Fitting a nanobody to a Pseudomonas AraC effector-binding domain

How do you cover a protein surface where oily rings sit right beside polar side chains? On this AraC effector-binding domain-containing protein from Pseudomonas, the site mixes tryptophans, histidines and loops bearing prolines and acids. A binder has to shield the greasy parts from water without stranding groups that need hydrogen bonds.

The target sequence: MGLSGRDASIYKETTMPLSITELPAFTVMGLEYTGDGQGGSIAQLWHDVTHRLAELQLPSAPQQWFGLTLGPPPGALRYLAGIKVDENTPVPEGMLRYTVPAQKYLQFTHIGTTDTLPDTYEYLYARVLPERGLEPKKAVSFERYDEHFKGPDNPASEVNLYIPIY

The starting binder, a 114-residue nanobody: QVQLVESGGGLVQVGGSLRLSCVVSGSISDLYVIGWYRQAPGKRREMVADIFSNFFTFYAGSVKGRFTISRDNAKKTSYLQMNNVKPEDTGVYYCRLIQRGDYWGQGTQVTVSS

Predicted structure:
Amino acid sequence: MGLSGRDASIYKETTMPLSITELPAFTVMGLEYTGDGQGGSIAQLWHDVTHRLAELQLPSAPQQWFGLTLGPPPGALRYLAGIKVDENTPVPEGMLRYTVPAQKYLQFTHIGTTDTLPDTYEYLYARVLPERGLEPKKAVSFERYDEHFKGPDNPASEVNLYIPIY
Amino acid sequence: QVQLVESGGGLVQVGGSLRLSCVVSGSISDLYVIGWYRQAPGKRREMVADIFSNFFTFYAGSVKGRFTISRDNAKKTSYLQMNNVKPEDTGVYYCRLIQRGDYWGQGTQVTVSS
């Protein structure tokens, strides 16, 4: 009565937010942070880039936003927050442009607040990648935000994560 | 040519609620930040909240969970919903618009009384 006699986890598996995809090269323009990533520094970077981008005369409002984790060296986070642009787009003073090479990725859609992203990354690296026989590549990974992102503090927000793989 | 007009300020009891509005007259670009700052007597003006593209909202730690910023693009209006107000929320609240230029309203007084 109230139970269908079916395992609810089966329904969740048919909607798993996971895929393997290959993307062509693309270019992001924005602001860069280098440091330990602590004390709300990434959130402050996003705040800064939104203010800076609002000052620009873009031909149209961006539909997607990108956070690139650039590496190496180890021990320091290097992160670029911005928007996708043409590779030859002139760079305004104080901003940077970075071209991500064509790569293969594990794509995973994080559902939750942004402060729970580390838990999702731990899950992906500790469980998903090994269980699927996928090897992470030491290359640029990124987050992609679209209209399904409802803010950093909304538990229904989606953040699309891209981990480069062999 | 861009002007910002705040409204909705006034006296509110501790624990109460108040909604501020900021109406923009003039041209607004497709990409802008609109938000709220406040200044208490003897203190520096501080950011309270702002919103970019309806998805990137930022809040000062002291108001997070109590205040909500929103906007209505058709009405060129930003709202600041202030809930569970505290005495330290007292001050002049200013609307700010960042686009090609950086624009400020004249401010609206909020006074939280016990």
């Amino acid at each position: 009565m109230g139970l269908s006699g079916r395992d609810a986890s089966i329904y969740k598996e048919t909607t798993m937010p996971l895929s393997i995809t290959e993307l062509p090269a693309f270019t992001v323009m924005g602001l860069e942070y280098t440091g330990d990533g602590q004390g709300g520094s990434i959130a402050q970077l996003w705040h800064d880039v939104t203010h800076r981008l609002a000052e620009l005369q873009l031909p149209s409002a961006p539909q997607q936003w990108f956070g690139l984790t650039l590496g190496p060296p180890p021990g320091a986070l290097r992160y670029l927050a911005g928007i996708k642009v043409d590779e030859n787009t002139p760079v305004p003073e104080g901003m940077l442009r970075y071209t991500v090479p064509a790569q293969k990725y594990l794509q995973f859609t994080h559902i939750g607040t942004t402060d729970t992203l580390p838990d999702t990354y731990e899950y992906l690296y500790a469980r998903v990648l090994p269980e699927r026989g996928l090897e992470p590549k030491k290359a640029v990974s990124f987050e992609r935000y679209d209209e399904h992102f409802k803010g950093p503090d909304n538990p229904a927000s989606e953040v699309n994560l891209y981990i480069p793989i062999y | 040519q861009v002007q910002l007009v705040e409204s909705g300020g006034g006296l509110v009891q501790v624990g109460g609620s108040l909604r501020l509005s900021c109406v923009v007259s003039g041209s607004i670009s497709d990409l802008y930040v609109i938000g709220w700052y406040r200044q208490a007597p003897g203190k520096r003006r501080e950011m309270v909240a702002d919103i970019f593209s309806n998805f990137f909202t930022f809040y000062a730690g002291s108001v997070k969970g109590r205040f909500t910023i929103s906007r209505d693009n058709a009405k060129k209006t930003s709202y600041l919903q202030m809930n569970n107000v505290k005495p330290e929320d007292t001050g002049v609240y200013y609307c700010r618009l960042i686009q090609r230029g950086d624009y400020w309203g004249q401010g609206t007084q909020v006074t939280v009384s016990s």

Every structure and change in binding described here is a computed prediction, and none has been measured. Each candidate makes one or more swaps in the incumbent, the best binder so far, and is compared with it. Numbering runs sequentially along each chain and follows no antibody scheme.

For this binder, Phe56Ile is predicted to hinder binding severely. Phe56, in the CDR2 loop, rests against the target's Trp46, Thr50, Trp65 and Phe149. With isoleucine there is no reliable bound structure, suggesting that a small branched chain cannot replace a flat ring among these aromatics.

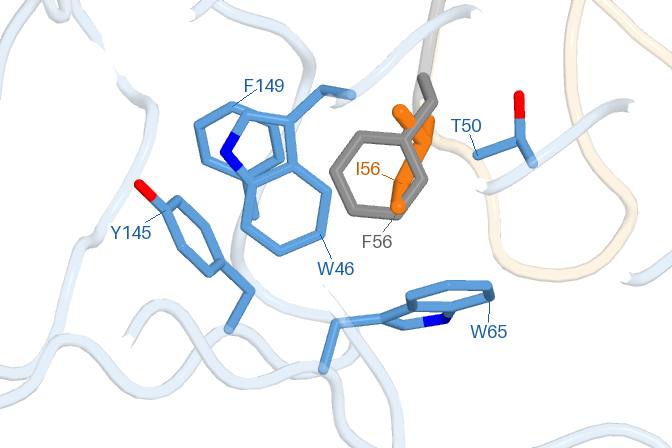
Phe56Ile, with the old side chain gray, the new one orange, and target residues including Trp46, Trp65 and Phe149 blue. Dashes in these pictures mark polar contacts in a single prediction; the text counts only contacts that most of the models share.

The binding outlook for Phe55Trp + Arg100Tyr is likely negative. In the incumbent, CDR2's Phe55 meets target Glu147 and Phe149, while CDR3's Arg100 lies against target Gln57. The candidate cannot be placed with confidence, and either swap could be responsible.

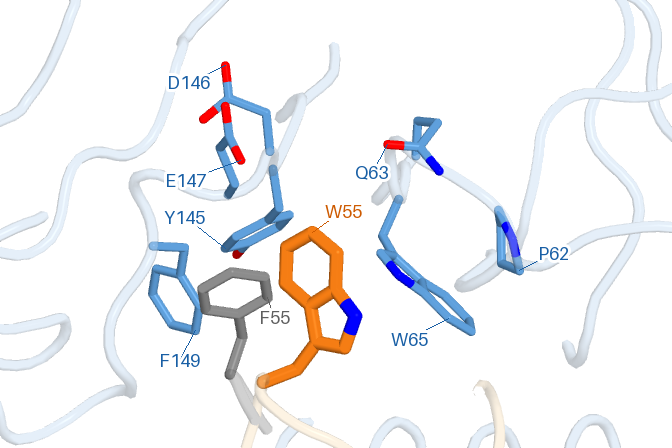
Phe55Trp near target Trp65, Glu147 and Phe149.

Leu31Tyr + Phe55Met is expected to improve binding. In CDR1, position 31 trades target Leu53 and Leu58 for Ala54 and Ala61, keeping Pro62. Met55 leaves target Glu147, keeps Phe149 and adds Trp65, Tyr145 and Asp146, perhaps because a flexible chain reaches where a ring cannot. The swaps share the credit, and both enter the new incumbent.

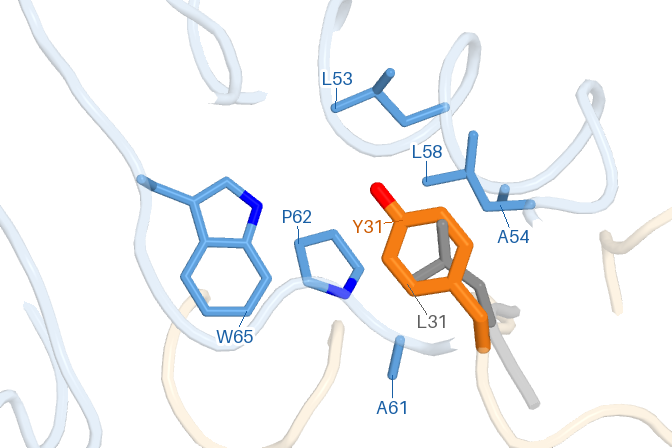
Leu31Tyr beside target Ala54, Ala61 and Pro62.

For this binder, the reversal Tyr31Leu hinders predicted binding. Leucine still touches target Ala61 and Pro62 but exchanges Ala54 for Leu58. Since Met55 stays in place, this isolates a benefit from tyrosine, whose ring may better span the target's helix and adjoining loop.

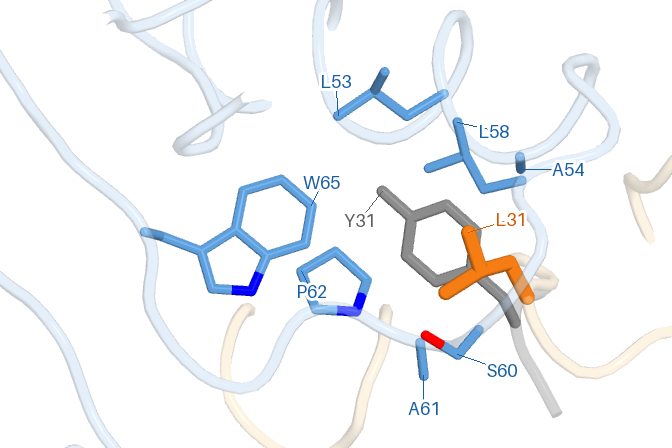
Tyr31Leu among target Ala54, Leu58, Ala61 and Pro62.

For Tyr32Lys, the binding outlook is likely very negative. This CDR1 tyrosine only grazes target Ala54, yet lysine leaves no dependable model of the complex. So faint a contact does not explain the loss, though the ring may support the binder's own loop.

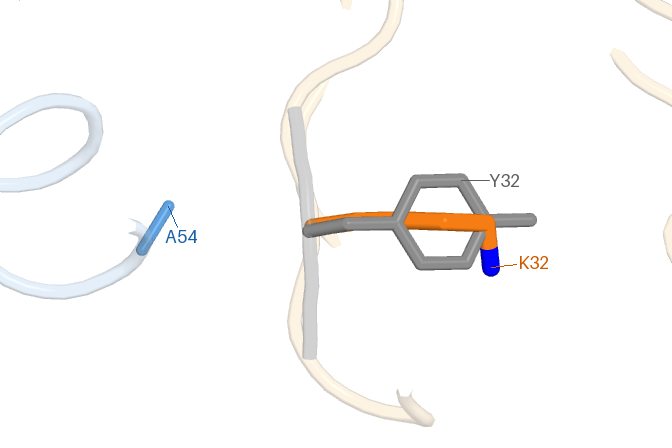
Tyr32Lys next to target Ala54.

Phe52His is expected to weaken binding greatly. The CDR2 phenylalanine lies against target Thr50 and Trp65. Histidine hydrogen-bonds to Thr50 and touches target His51 but loses Trp65, while binder Met55 loses target Trp65 and Tyr145. Binder Tyr31 and Arg100 also gain hydrogen bonds, which apparently cannot repay the lost nonpolar packing.

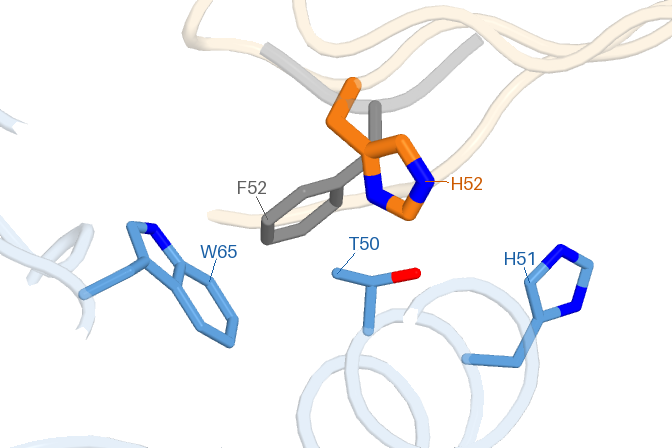
Phe52His with target Thr50, His51 and Trp65.

For this binder, Tyr31His + Phe58Ile is predicted to hinder binding badly. Tyr31 normally covers target Ala54, Ala61 and Pro62, and CDR2's Phe58 covers Trp46, His47 and Thr50 on the target's helix. Shrinking both gives no convincing bound arrangement, and the damage cannot be divided between them.

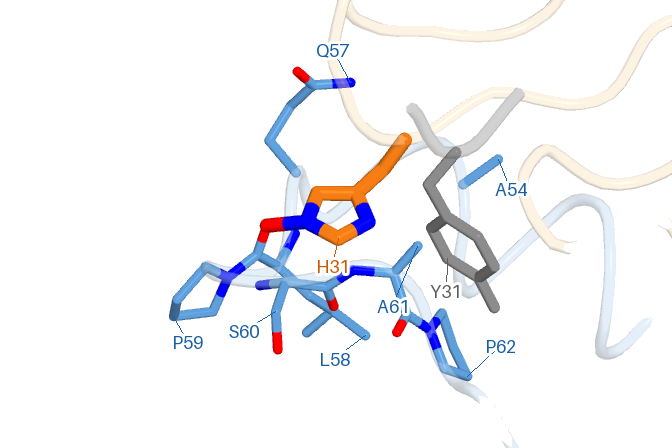
Tyr31His near target Ala54, Ala61 and Pro62.

The binding outlook for Val33Phe + Phe58Leu is likely strongly negative. CDR1's Val33 sits against target His51, where a ring might be crowded, and leucine removes Phe58's flat face from the helix. Both explanations are tentative, since the pair yields no trustworthy complex.

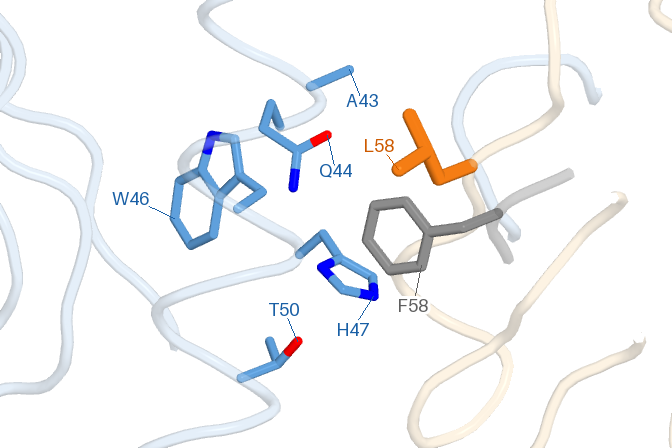
Phe58Leu beside target Trp46, His47 and Thr50.

Phe56Val is expected to weaken binding sharply. The ring touching target Trp46, Thr50, Trp65 and Phe149 is gone, and the binder's placement becomes uncertain. Like isoleucine, valine is probably too short to bridge these residues.

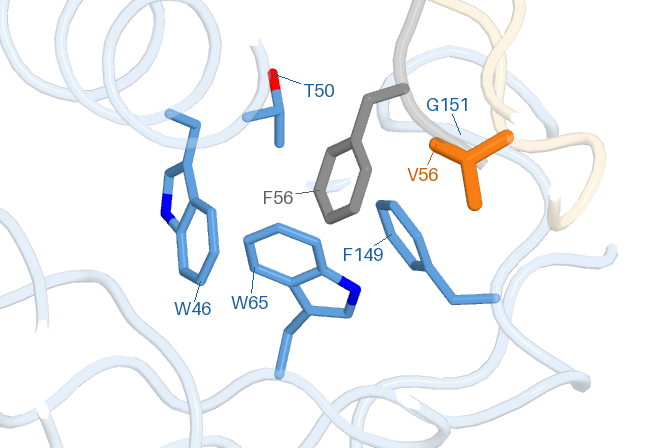
Phe56Val among target Trp46, Thr50, Trp65 and Phe149.

For this binder, Phe56Tyr is modelled as a major hindrance to binding. Tyrosine keeps target Thr50, Trp65 and Phe149 but loses Trp46, and binder Met55 loses target Tyr145 and Phe149. The only addition is a hydroxyl, so a polar tip may fit poorly in this hydrophobic spot.

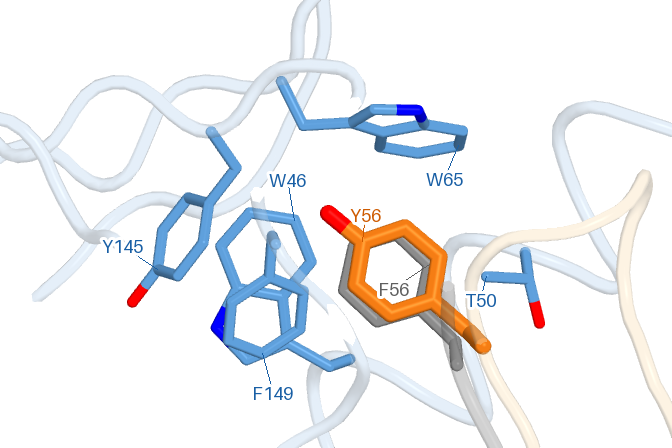
Phe56Tyr with target Trp46, Trp65, Tyr145 and Phe149.

Thr57Ile is expected to improve binding, and it joins the incumbent. The contacts do not explain why: this CDR2 threonine just brushes target Pro152, isoleucine has no consistent target partner, and binder Met55 loses target Tyr145. Isoleucine might steady the backbone between the binder's Phe56 and Phe58.

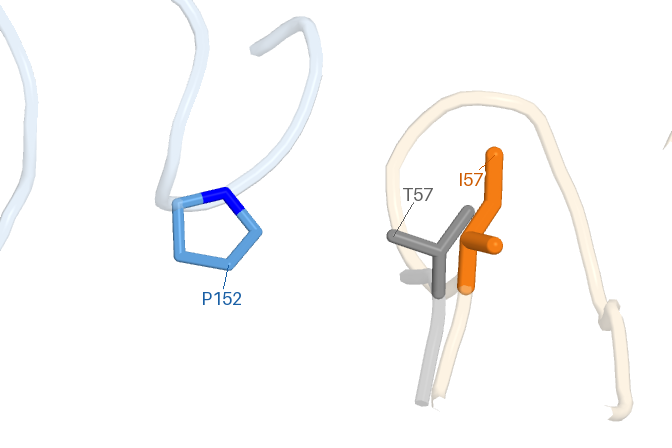
Thr57Ile near target Pro152.

For this binder, Phe52Tyr is predicted to hinder binding. The ring keeps target Trp65 but loses Thr50, while binder Tyr31 trades packing against target Gln57 for Leu53. Together with the histidine result, this suggests that position 52 prefers a wholly nonpolar ring.

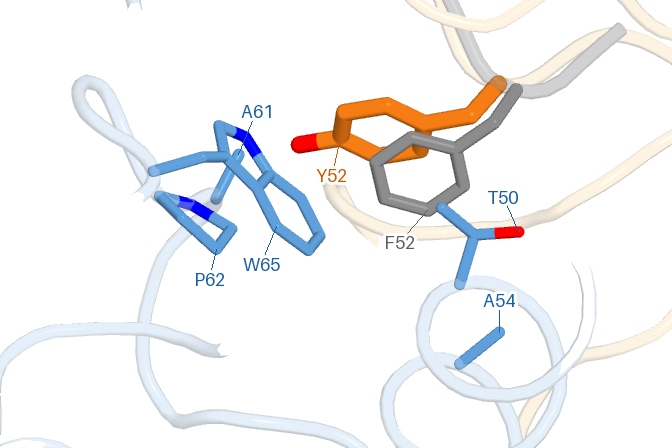
Phe52Tyr beside target Thr50, Ala54 and Trp65.

For Tyr31Arg + Tyr32Phe, the binding outlook is likely very negative. In the current incumbent, Tyr31 touches target Ala54, Gln57, Ser60, Ala61 and Pro62, with hydrogen bonds to Gln57 and the backbone of Leu58. Arginine bonds to the target backbone at Leu56 and Leu58 but rests only against Leu58 and Ala61, and binder Ser29 loses its bond to target Gln57. Position 32 skims target Ala54 either way. Reduced packing at 31 is a plausible cause, although neither swap is isolated.

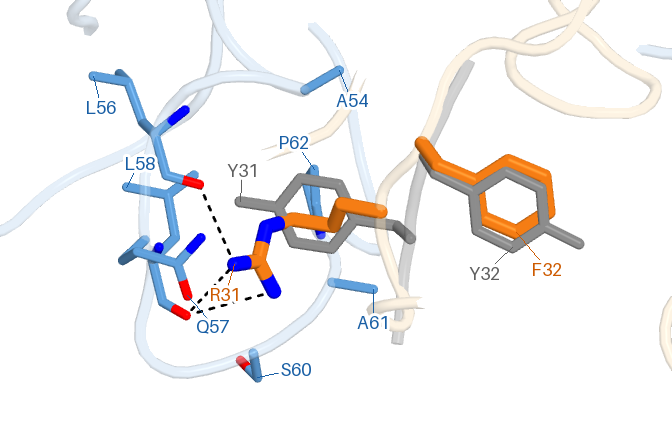
Tyr31Arg + Tyr32Phe with target Ala54, Gln57, Leu58 and Pro62.

Phe56Trp is expected to improve binding, and it is carried forward. The incumbent's phenylalanine now touches target Trp46, Thr50 and Trp65; tryptophan keeps these and adds Tyr145 and Phe149. Binder Met55 also regains target Tyr145 and forms a backbone-to-backbone hydrogen bond with target Gly151. The broader ring system seems to fill this aromatic cluster without tyrosine's projecting hydroxyl.

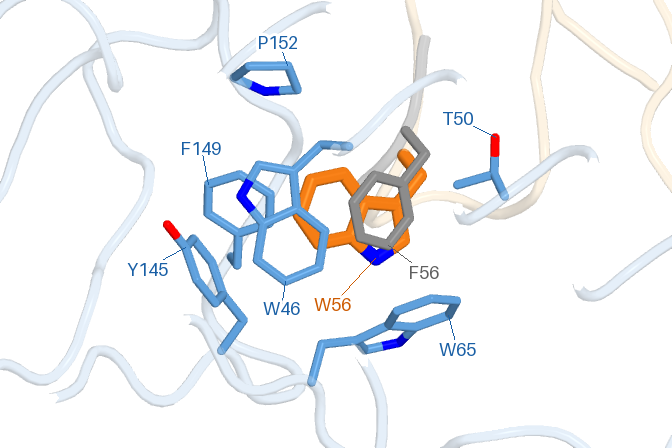
Phe56Trp among target Trp46, Trp65, Tyr145 and Phe149.

For this binder, Phe58Leu + Tyr59Trp greatly hinders predicted binding. Phe58 lies against target Trp46, His47, Thr50 and Pro152, whereas its neighbour Tyr59 hardly reaches target Asp153. No reliable complex emerges. Every candidate lacking Phe58 has fared poorly, which implicates that ring, but each has carried a second swap.

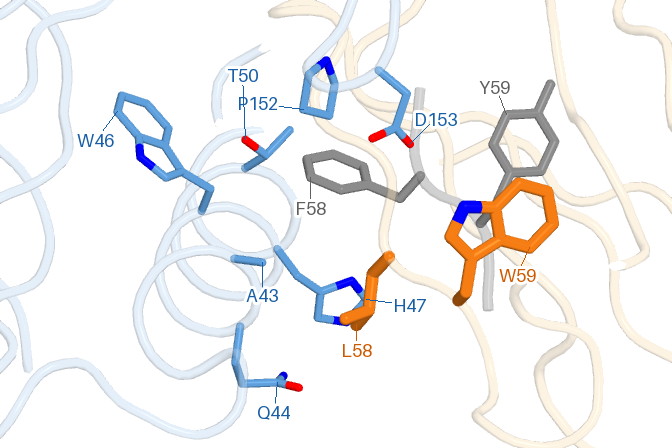
Phe58Leu + Tyr59Trp near target Trp46, His47, Pro152 and Asp153.

The binding outlook for Val33Gln is likely neutral, so valine stays. Valine touches target Thr50 and His51. Glutamine hydrogen-bonds to target His47, Thr50 and the backbone of His51, but binder Asp50 loses its own bond to His51. That loss, plus the cost of stripping water from an amide, may cancel the gains.

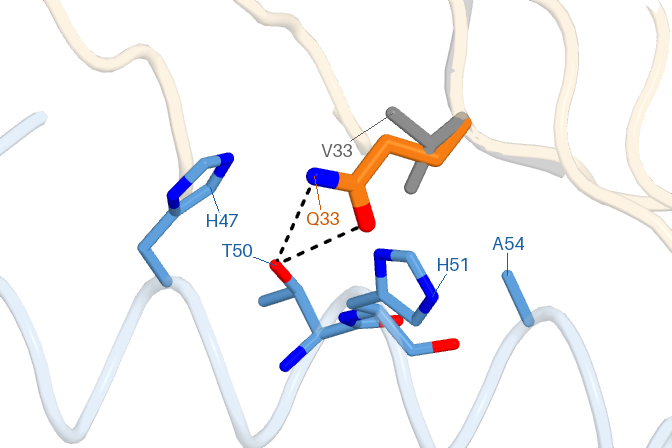
Val33Gln with target His47, Thr50 and His51.

Ser29Ala + Met55Trp is expected to weaken binding substantially. Alanine removes a CDR1 hydrogen bond to target Gln57. Tryptophan settles against target Gln63, Asp146 and Glu147, giving up methionine's contacts with Trp65, Tyr145 and Phe149 and the backbone bond to Gly151. It may be too bulky for methionine's niche, though either swap could contribute.

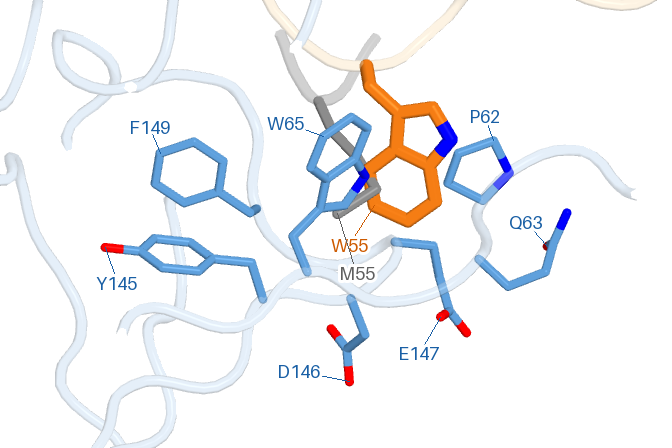
Met55Trp beside target Gln63, Trp65, Asp146 and Glu147.

The best design overall carries Leu31Tyr + Phe55Met + Phe56Trp + Thr57Ile. It is predicted to bind far better than the starting nanobody, and its interface is modelled with confidence.

Its sequence: QVQLVESGGGLVQVGGSLRLSCVVSGSISDYYVIGWYRQAPGKRREMVADIFSNMWIFYAGSVKGRFTISRDNAKKTSYLQMNNVKPEDTGVYYCRLIQRGDYWGQGTQVTVSS

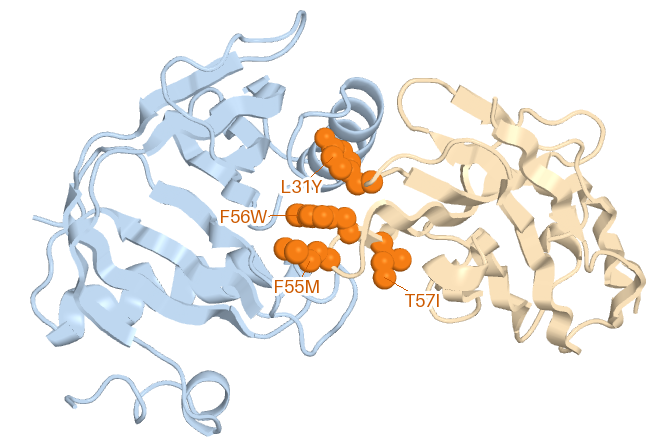
The whole final complex, with the target pale blue, the binder pale orange and the side chains that differ from the start as orange spheres.

Against this target, the predictions favor a hydrophobic CDR2 fitted around the target's Trp46, Thr50, Trp65 and Phe149. That means a broad aromatic at binder position 56, with tryptophan the best tried, and phenylalanine at 52. They also favor flexible methionine at 55 and phenylalanine at 58, although that evidence comes from paired swaps. Isoleucine at 57 appears to help indirectly. In CDR1, they favor tyrosine at 31 to cover the target's Ala54, Ala61 and Pro62, while 33 accepts valine or glutamine.

Around this core, the best model retains polar links from binder Ser29 to target Gln57, binder Asp50 to target His47 and His51, and binder Lys64 to target Asp153. The predictions argue against small branched side chains or tyrosine at 56, polar rings at 52, lysine at 32 and, less certainly, tryptophan at 55. They also disfavor giving up close nonpolar packing to gain hydrogen bonds.